# Shaping a nanobody against exosome complex component 10

A lone tyrosine is the only aromatic residue in a largely helical, acid-rich site on the 3'-5' exonuclease domain of human exosome complex component 10. That domain is the target, and the binder is a nanobody (VHH). Everything said here about structures and binding comes from computed predictions, with nothing measured.

Target sequence: HFISSLDELVELNEKLLNCQEFAVDLEHHSYRSFLGLTCLMQISTRTEDFIIDTLELRSDMYILNESLTDPAIVKVFHGADSDIEWLQKDFGLYVVNMFDTHQAARLLNLGRHSLDHLLKLYCNVDSNKQYQLADWRIRPLPEEMLSYARDDTHYLLYIYDKMRLEM

Starting nanobody: EVQLVESGGGLVQPGGSLTLSCAASGFTFSLSSMAWYRQAPGKKRELVAYITRDGIGFYMDSVKGRFTISRDNAKNSVYLQMNSLRAEDTAVYYCAKRRSRGRTESGDIEIYWGQGTLVTVSS

Backbone model:
Amino acid sequence: HFISSLDELVELNEKLLNCQEFAVDLEHHSYRSFLGLTCLMQISTRTEDFIIDTLELRSDMYILNESLTDPAIVKVFHGADSDIEWLQKDFGLYVVNMFDTHQAARLLNLGRHSLDHLLKLYCNVDSNKQYQLADWRIRPLPEEMLSYARDDTHYLLYIYDKMRLEM
Amino acid sequence: EVQLVESGGGLVQPGGSLTLSCAASGFTFSLSSMAWYRQAPGKKRELVAYITRDGIGFYMDSVKGRFTISRDNAKNSVYLQMNSLRAEDTAVYYCAKRRSRGRTESGDIEIYWGQGTLVTVSS
């Protein structure tokens, strides 16, 4: 699901409020002369994947504080340090009750902590880094870039489940 | 039972102002987000404004700067102040409380609606 209107964002937030957990990632543009632009936010529930156009919805993203700050809901990230900074700076969003799969990998002494490694280890998925440094400001986004962005969160809840069992 | 009762609609000239009110009951109002929707003849119902439980308002682009959503938790009421009204703002306006069900069919979101109040902007 691609989210580009206020009504769609409100609907998404309400779905998230009924979750026990959901996964989050961001795509950021490296050009910083404007605002350090967060260009996409990806969210995956147990049943659906969402891509949010944060360029279009920049002034409305604050709505997601209702779900992101809910302490009853786990927010799953991988390597969240930059993501947390970008959420606060760009949108005034804060996260309560976070599970960071990068930090969990460190605690489990897995040797390698990257999302690529975890995808291969737990999901037997070979990641594609082709779009890691792409210009995420372009619109409309090609389907290949959307698929790449979707995969960043799609498997993350499964990884979260597997890591919790080992901890 | 959730009840939402809109009032304050009427006929107004372009450039005029109107305040819509919505009295709510049957749920914990102070913990709920609220919204105003509108439906013009022959069009789909569309979100106009959304207000968080903390009182932060959000607006569709065509009404930004002209409309203000607010709430009074002591009166279980939500308001829409509409200024600089235009002919295209003519519609039935509905107060709404959105309800989500955490279902395996993740598209099933129930919205509770009021009866609506008509706003007509014409000279």

Numbering runs sequentially along each chain and follows no antibody scheme. Each design makes replacements in the parent, the best nanobody so far.

## CDR2 and CDR3 on the helical face

What does F58W + I109H do to the starting nanobody? The pair is expected to reduce affinity. In the parent, CDR2's Phe58 rests on target Leu6, Asp60, Tyr62 and Ile63, while CDR3's Ile109 lies against target Glu11 and Lys15. The new design cannot be placed reliably, so its contacts offer no explanation. The parent stays.

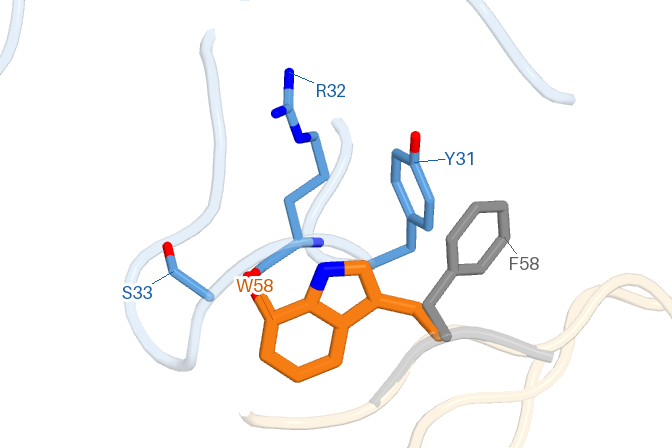
F58W near target Tyr31, Arg32 and Ser33, with the old binder laid onto the new pose, the old side chain gray, the new one orange and target residues blue. Each close-up shows one of several predicted models, with close polar atoms joined by dashes; the text goes by what most predictions agree on, which may be fewer bonds.

How does T52Q + R98Y + R99D fare? It is expected to enhance affinity greatly. In CDR2, Thr52 only leans on target Glu66, whereas the longer Gln52 hydrogen-bonds to it and to the backbone of target Ile63. In CDR3, Tyr98 gives up arginine's salt bridges to target Asp7 and Glu14 but still covers Val10 and Glu14; position 99 remains peripheral. Binder Tyr50 switches its hydrogen bond from target Glu66 to Glu14, and binder Thr104 pairs backbones with target Asn18. This new network may explain the gain, though no single replacement can be credited. All three carry forward.

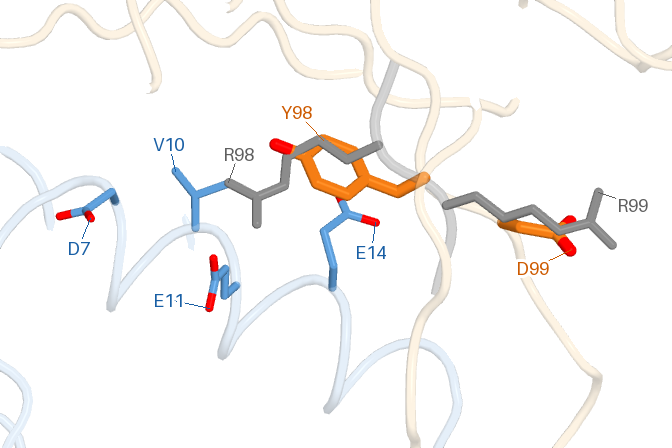
R98Y + R99D beside target Asp7, Val10, Glu11 and Glu14.

What follows from Y50D + D108E? It is expected to reduce affinity sharply. In the parent, CDR2's Tyr50 covers target Val10 and Ile63 and hydrogen-bonds to Asn13 and Glu14, while CDR3's Asp108 forms a salt bridge with target Lys15. The nanobody now docks differently, pairing Asp50 with target Arg106 and Glu108 with target Arg112. A short acid is plausibly a poor substitute for a ring on a hydrophobic patch bordered by acids. Neither replacement is kept.

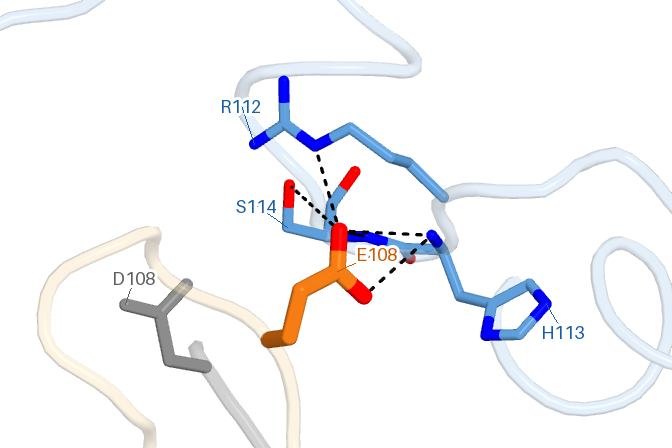
D108E with target Arg112, His113 and Ser114, the old binder laid onto the new pose.

Where does F58Y + R101G lead? This design is expected to enhance affinity, and it becomes the parent. Tyr58 still meets target Leu6 and Ile63 but leaves Asp60, and CDR3 position 101 only grazes target Asn18 before and after. Hydrogen bonds from binder Ser33 to target Glu66 and from binder Asp54 to target Tyr62 disappear. The contacts do not account for the gain.

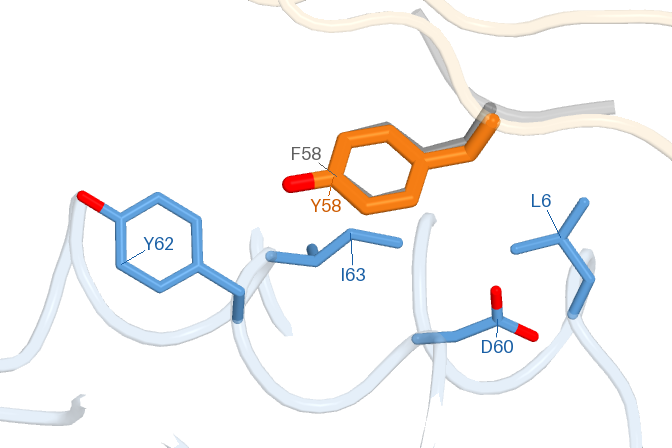
F58Y among target Leu6, Asp60, Tyr62 and Ile63.

What happens with Y50M + T104Y + G107L? Together they are expected to reduce affinity. Met50 retains only target Val10, losing tyrosine's hydrogen bonds and its contact with target Ile63. In CDR3, Tyr104 trades the backbone bond to target Asn18 for a hydrogen bond to Gln20, and Leu107 settles against target Asn18, Cys19 and Thr45. The added loop packing may fail to repay the losses at position 50. The parent stands.

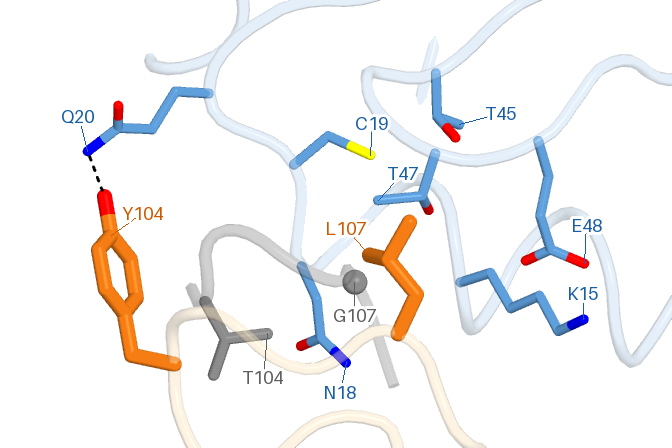
T104Y + G107L with target Lys15, Asn18, Cys19, Gln20 and Thr45.

How does Y58F + Y98R + G101R, which restores three starting residues, compare? It is expected to reduce affinity and is set aside. Phe58 adds contacts with target Asp60 and Tyr62, Arg98 forms a salt bridge with target Glu14, and Arg101 finds no stable partner. However, binder Tyr50, Gln52 and Thr104 lose their hydrogen bonds to target Glu14, Glu66 and Asn18, respectively. Those losses may outweigh the new contacts.

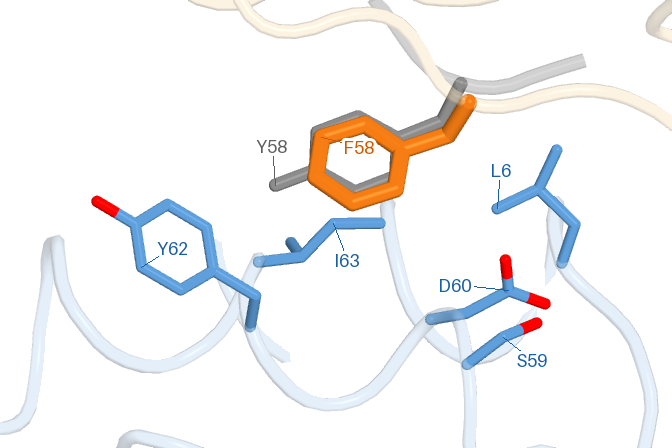
Y58F beside target Leu6, Ser59, Asp60, Tyr62 and Ile63.

## CDR3 and the target loops beyond Asn18

What is the effect of I56P + S106D? The pair is expected to reduce affinity. CDR2's Ile56 rests on target Tyr62, a contact that proline does not maintain. In CDR3, Asp106 sits more firmly on target Thr47 than serine does, and the loop gains backbone hydrogen bonds. Salt bridges from binder Arg53 to target Glu66 and from binder Asp108 to target Lys15 break. Either replacement could be responsible, and both are dropped.

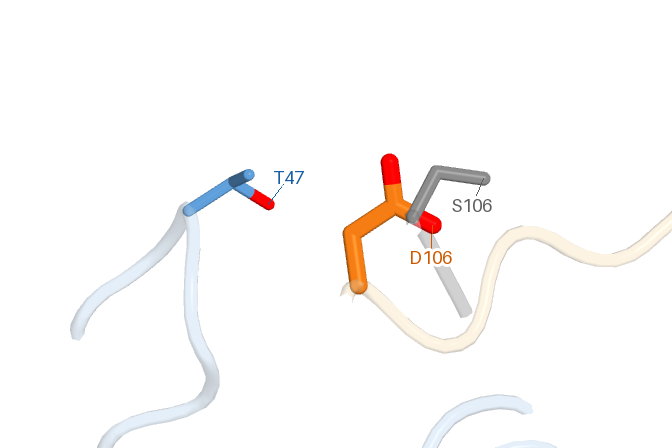
S106D next to target Thr47.

What comes of Y98K + R103Y? This design is expected to reduce affinity, leaving the parent in place. Lys98 pairs with target Asp7 and keeps Val10, but no longer covers Glu14. Position 103 shifts from packing against target Asn18 and Gln20 to touching Lys15 and hydrogen-bonding to Asn18, while binder Thr104 and Asp108 lose their bonds in that region. One reading is that a salt bridge cannot stand in for a ring at position 98.

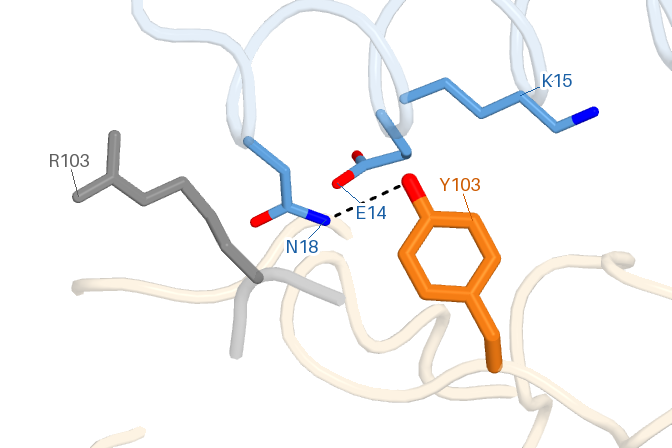
R103Y with target Glu14, Lys15 and Asn18, the old binder laid onto the new pose.

How does the interface take S100T + D108T + I109V? These CDR3 replacements are expected to leave affinity about unchanged, and the parent is retained. Thr100 gains contact with target Leu17, and Val109 keeps isoleucine's packing against target Glu14 and Lys15. Thr108 loses the salt bridge to target Lys15, and both it and binder Thr104 lose backbone bonds to target Asn18. These polar links therefore seem dispensable, or at least open to compensation.

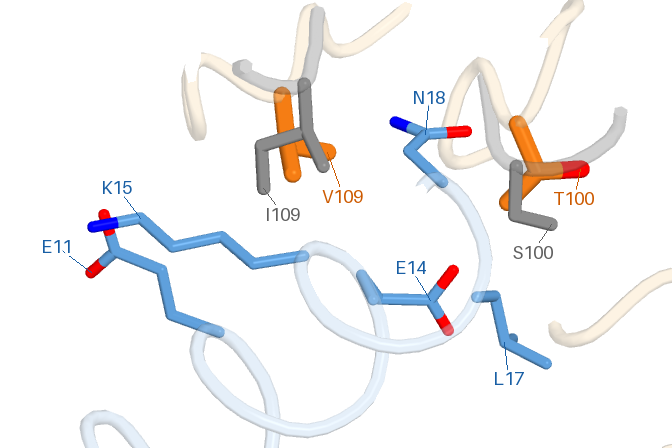
S100T + I109V with target Glu11, Glu14, Lys15, Leu17 and Asn18.

What does G102T + S106K bring? It is expected to reduce affinity. Thr102 makes a backbone hydrogen bond to target Asn18, which glycine only brushes, and Lys106, like serine, hardly reaches target Thr47. Binder Thr104 and Asp108 lose their bonds to the target. The previous design tolerates those same losses, so the contacts leave this result unexplained. Neither replacement carries forward.

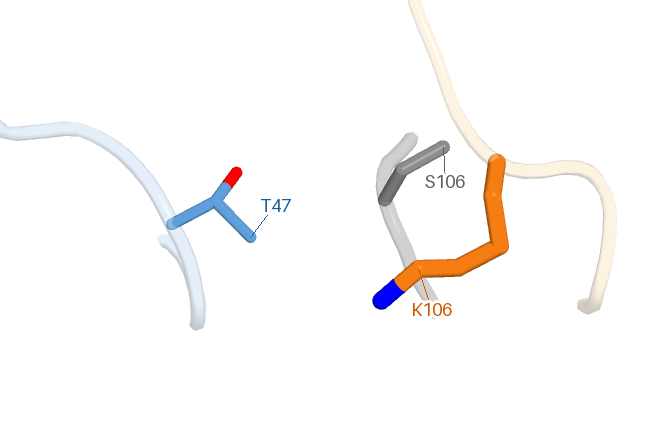
S106K next to target Thr47.

## The helical patch and its rim

What about Y58F + Y98R, this time keeping Gly101? The two reversions are expected to reduce affinity, so the parent stays. Phe58 again adds target Asp60 and Tyr62, and Arg98 forms salt bridges with target Asp7 and Glu14. Yet binder Tyr50, Gln52 and Thr104 lose the same hydrogen bonds as in the triple reversion, and binder Asp61 approaches the like-charged target Glu56. At least one of the two tyrosines appears to matter.

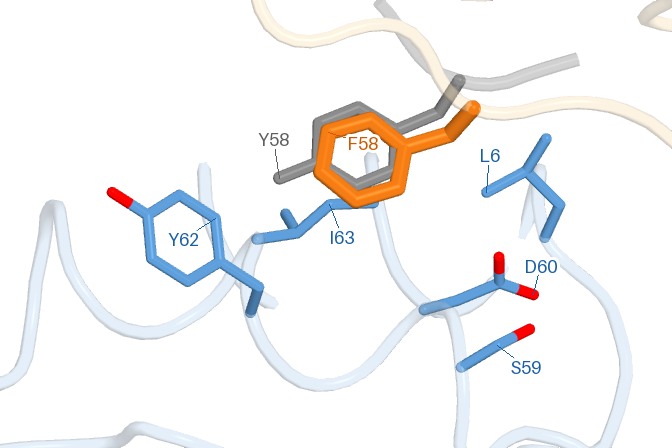
Y58F with target Leu6, Ser59, Asp60, Tyr62 and Ile63.

How does D99T + G102S turn out? It is expected to enhance affinity and becomes the parent. Thr99 gives up a backbone hydrogen bond to target Asn18 and only skims the surface, as does position 102 with either residue. Binder Gly107 gains a backbone bond to target Asn18. Removing a negative charge near target Glu14 may help, but the direct contacts explain little.

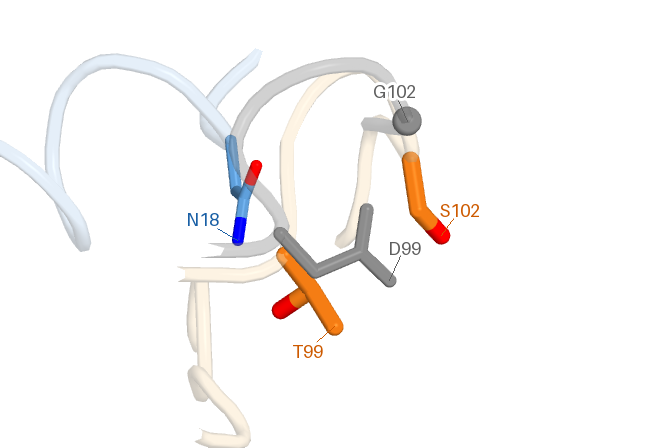
D99T + G102S near target Asn18.

What results from Y98K + E105D? The pair is expected to reduce affinity substantially and is discarded. Lys98 leaves target Val10 and Glu14 for salt bridges with Asp7 and Glu11. The shorter Asp105 in CDR3 loses glutamate's contact with target Arg46. Binder Ser33 and Tyr50 also lose their hydrogen bonds to target Glu14. Lysine may draw the interface toward the neighboring acids at the cost of its fit, although Asp105 could share the blame.

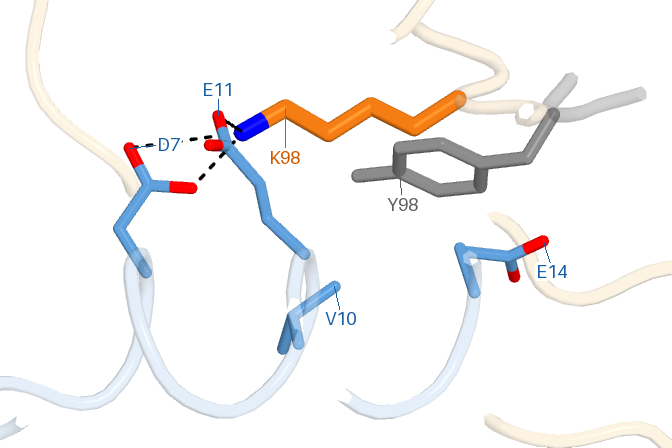
Y98K among target Asp7, Val10, Glu11 and Glu14.

Where does Q52T + D54N + T99R leave the nanobody? These replacements are expected to reduce affinity. Thr52 touches target Glu66 but lacks glutamine's hydrogen bonds to that residue and to the backbone of target Ile63. Binder positions 54 and 99 make only glancing contact before and after. Lost reach at position 52 is the simplest inference, though it is not tested alone. The parent is kept.

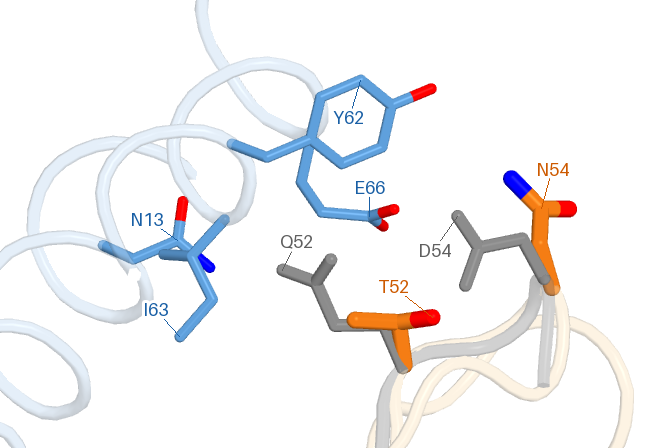
Q52T + D54N with target Asn13, Tyr62, Ile63 and Glu66.

What does Y98F + S102G do? It is expected to leave affinity much the same, and the parent remains. Phe98 covers target Val10 and Glu14 just as tyrosine does, and position 102 still only grazes target Asn18. Binder Ser33 moves its hydrogen bond from target Glu14 to Glu66, and binder Gly107 releases target Asn18. The result suggests that the ring at position 98 matters more than its hydroxyl.

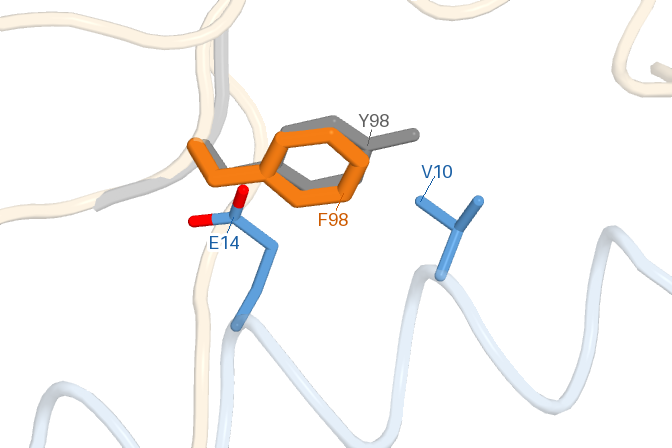
Y98F against target Val10 and Glu14.

How does Y58F + S100T + I109V perform? It is expected to reduce affinity and is not kept. Phe58 adds target Tyr62, Thr100 remains marginal, and the smaller Val109 loses target Glu11. Framework Met60 also comes away from target Leu6 and Asp7. S100T + I109V is tolerated in an earlier design, which casts suspicion on Y58F, although the parent and accompanying replacements differ.

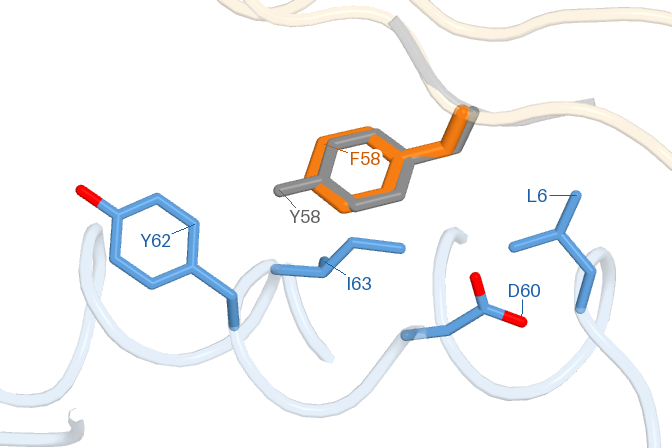
Y58F among target Leu6, Asp60, Tyr62 and Ile63.

What happens with D54F + E105Q? This design is expected to reduce affinity, so the parent holds. Asp54 just brushes target Tyr62, and Phe54 finds no lasting partner. Gln105 keeps glutamate's contact with target Arg46. Elsewhere, binder Tyr58 leaves target Leu6, and binder Met60 leaves target Leu6 and Asp7. A loosening of that edge may be the cost, since the replaced residues' own contacts change little.

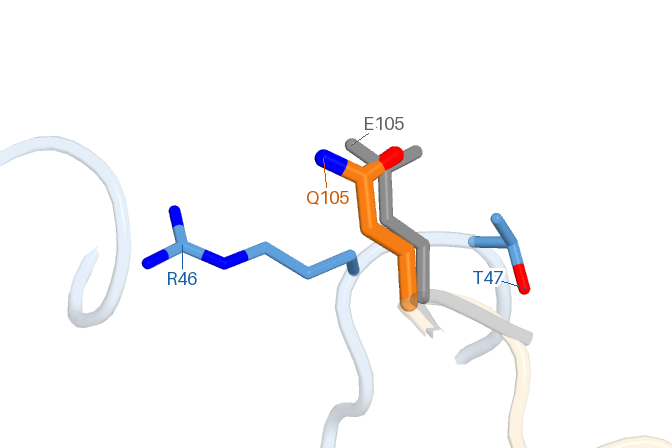
E105Q beside target Arg46 and Thr47.

## The whole interface

The best design carries T52Q + F58Y + R98Y + R99T + R101G + G102S, a set expected to enhance affinity greatly over the starting nanobody.

Its sequence: EVQLVESGGGLVQPGGSLTLSCAASGFTFSLSSMAWYRQAPGKKRELVAYIQRDGIGYYMDSVKGRFTISRDNAKNSVYLQMNSLRAEDTAVYYCAKYTSGSRTESGDIEIYWGQGTLVTVSS

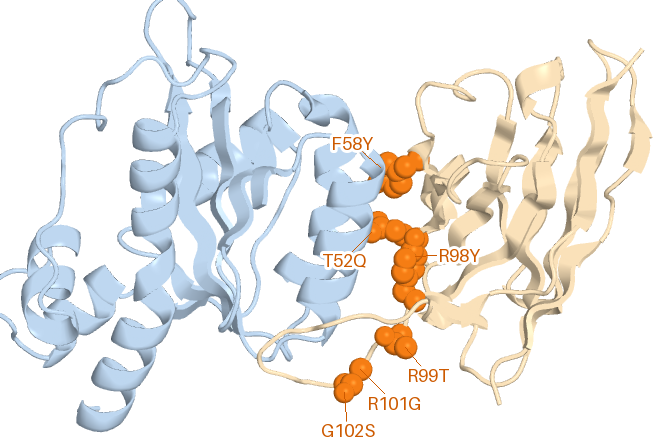
The whole final complex, with the target pale blue, the binder pale orange and side chains that differ from the start as orange spheres.

The predictions favor a binder that covers target Leu6, Val10 and Ile63 with aromatic rings and hydrogen-bonds to the nearby Glu14 and Glu66. On the binder, that means tyrosine at 50 and 58, tyrosine or phenylalanine at 98, and the long, neutral amide of glutamine at 52. Hydrophobic side chains complete the patch: framework Leu47 and Met60 on target Leu6 and Asp7, binder Ile56 on target Tyr62, and binder Ile109 along target Glu11, Glu14 and Lys15. Because every design changes several residues, these individual preferences remain inferences.

In the rest of CDR3, the predictions favor small, uncharged residues at 99, 101 and 102, in a loop that offers backbone hydrogen bonds to target Asn18. The salt bridge from binder Asp108 seems optional. They disfavor designs that remove the ring at 50, shorten 52, put proline at 56 or add a hydrophobic side chain with no partner at 54. They also disfavor arginine or lysine at 98: both form salt bridges with this acidic surface, yet every design that puts one in place of the ring is expected to reduce affinity.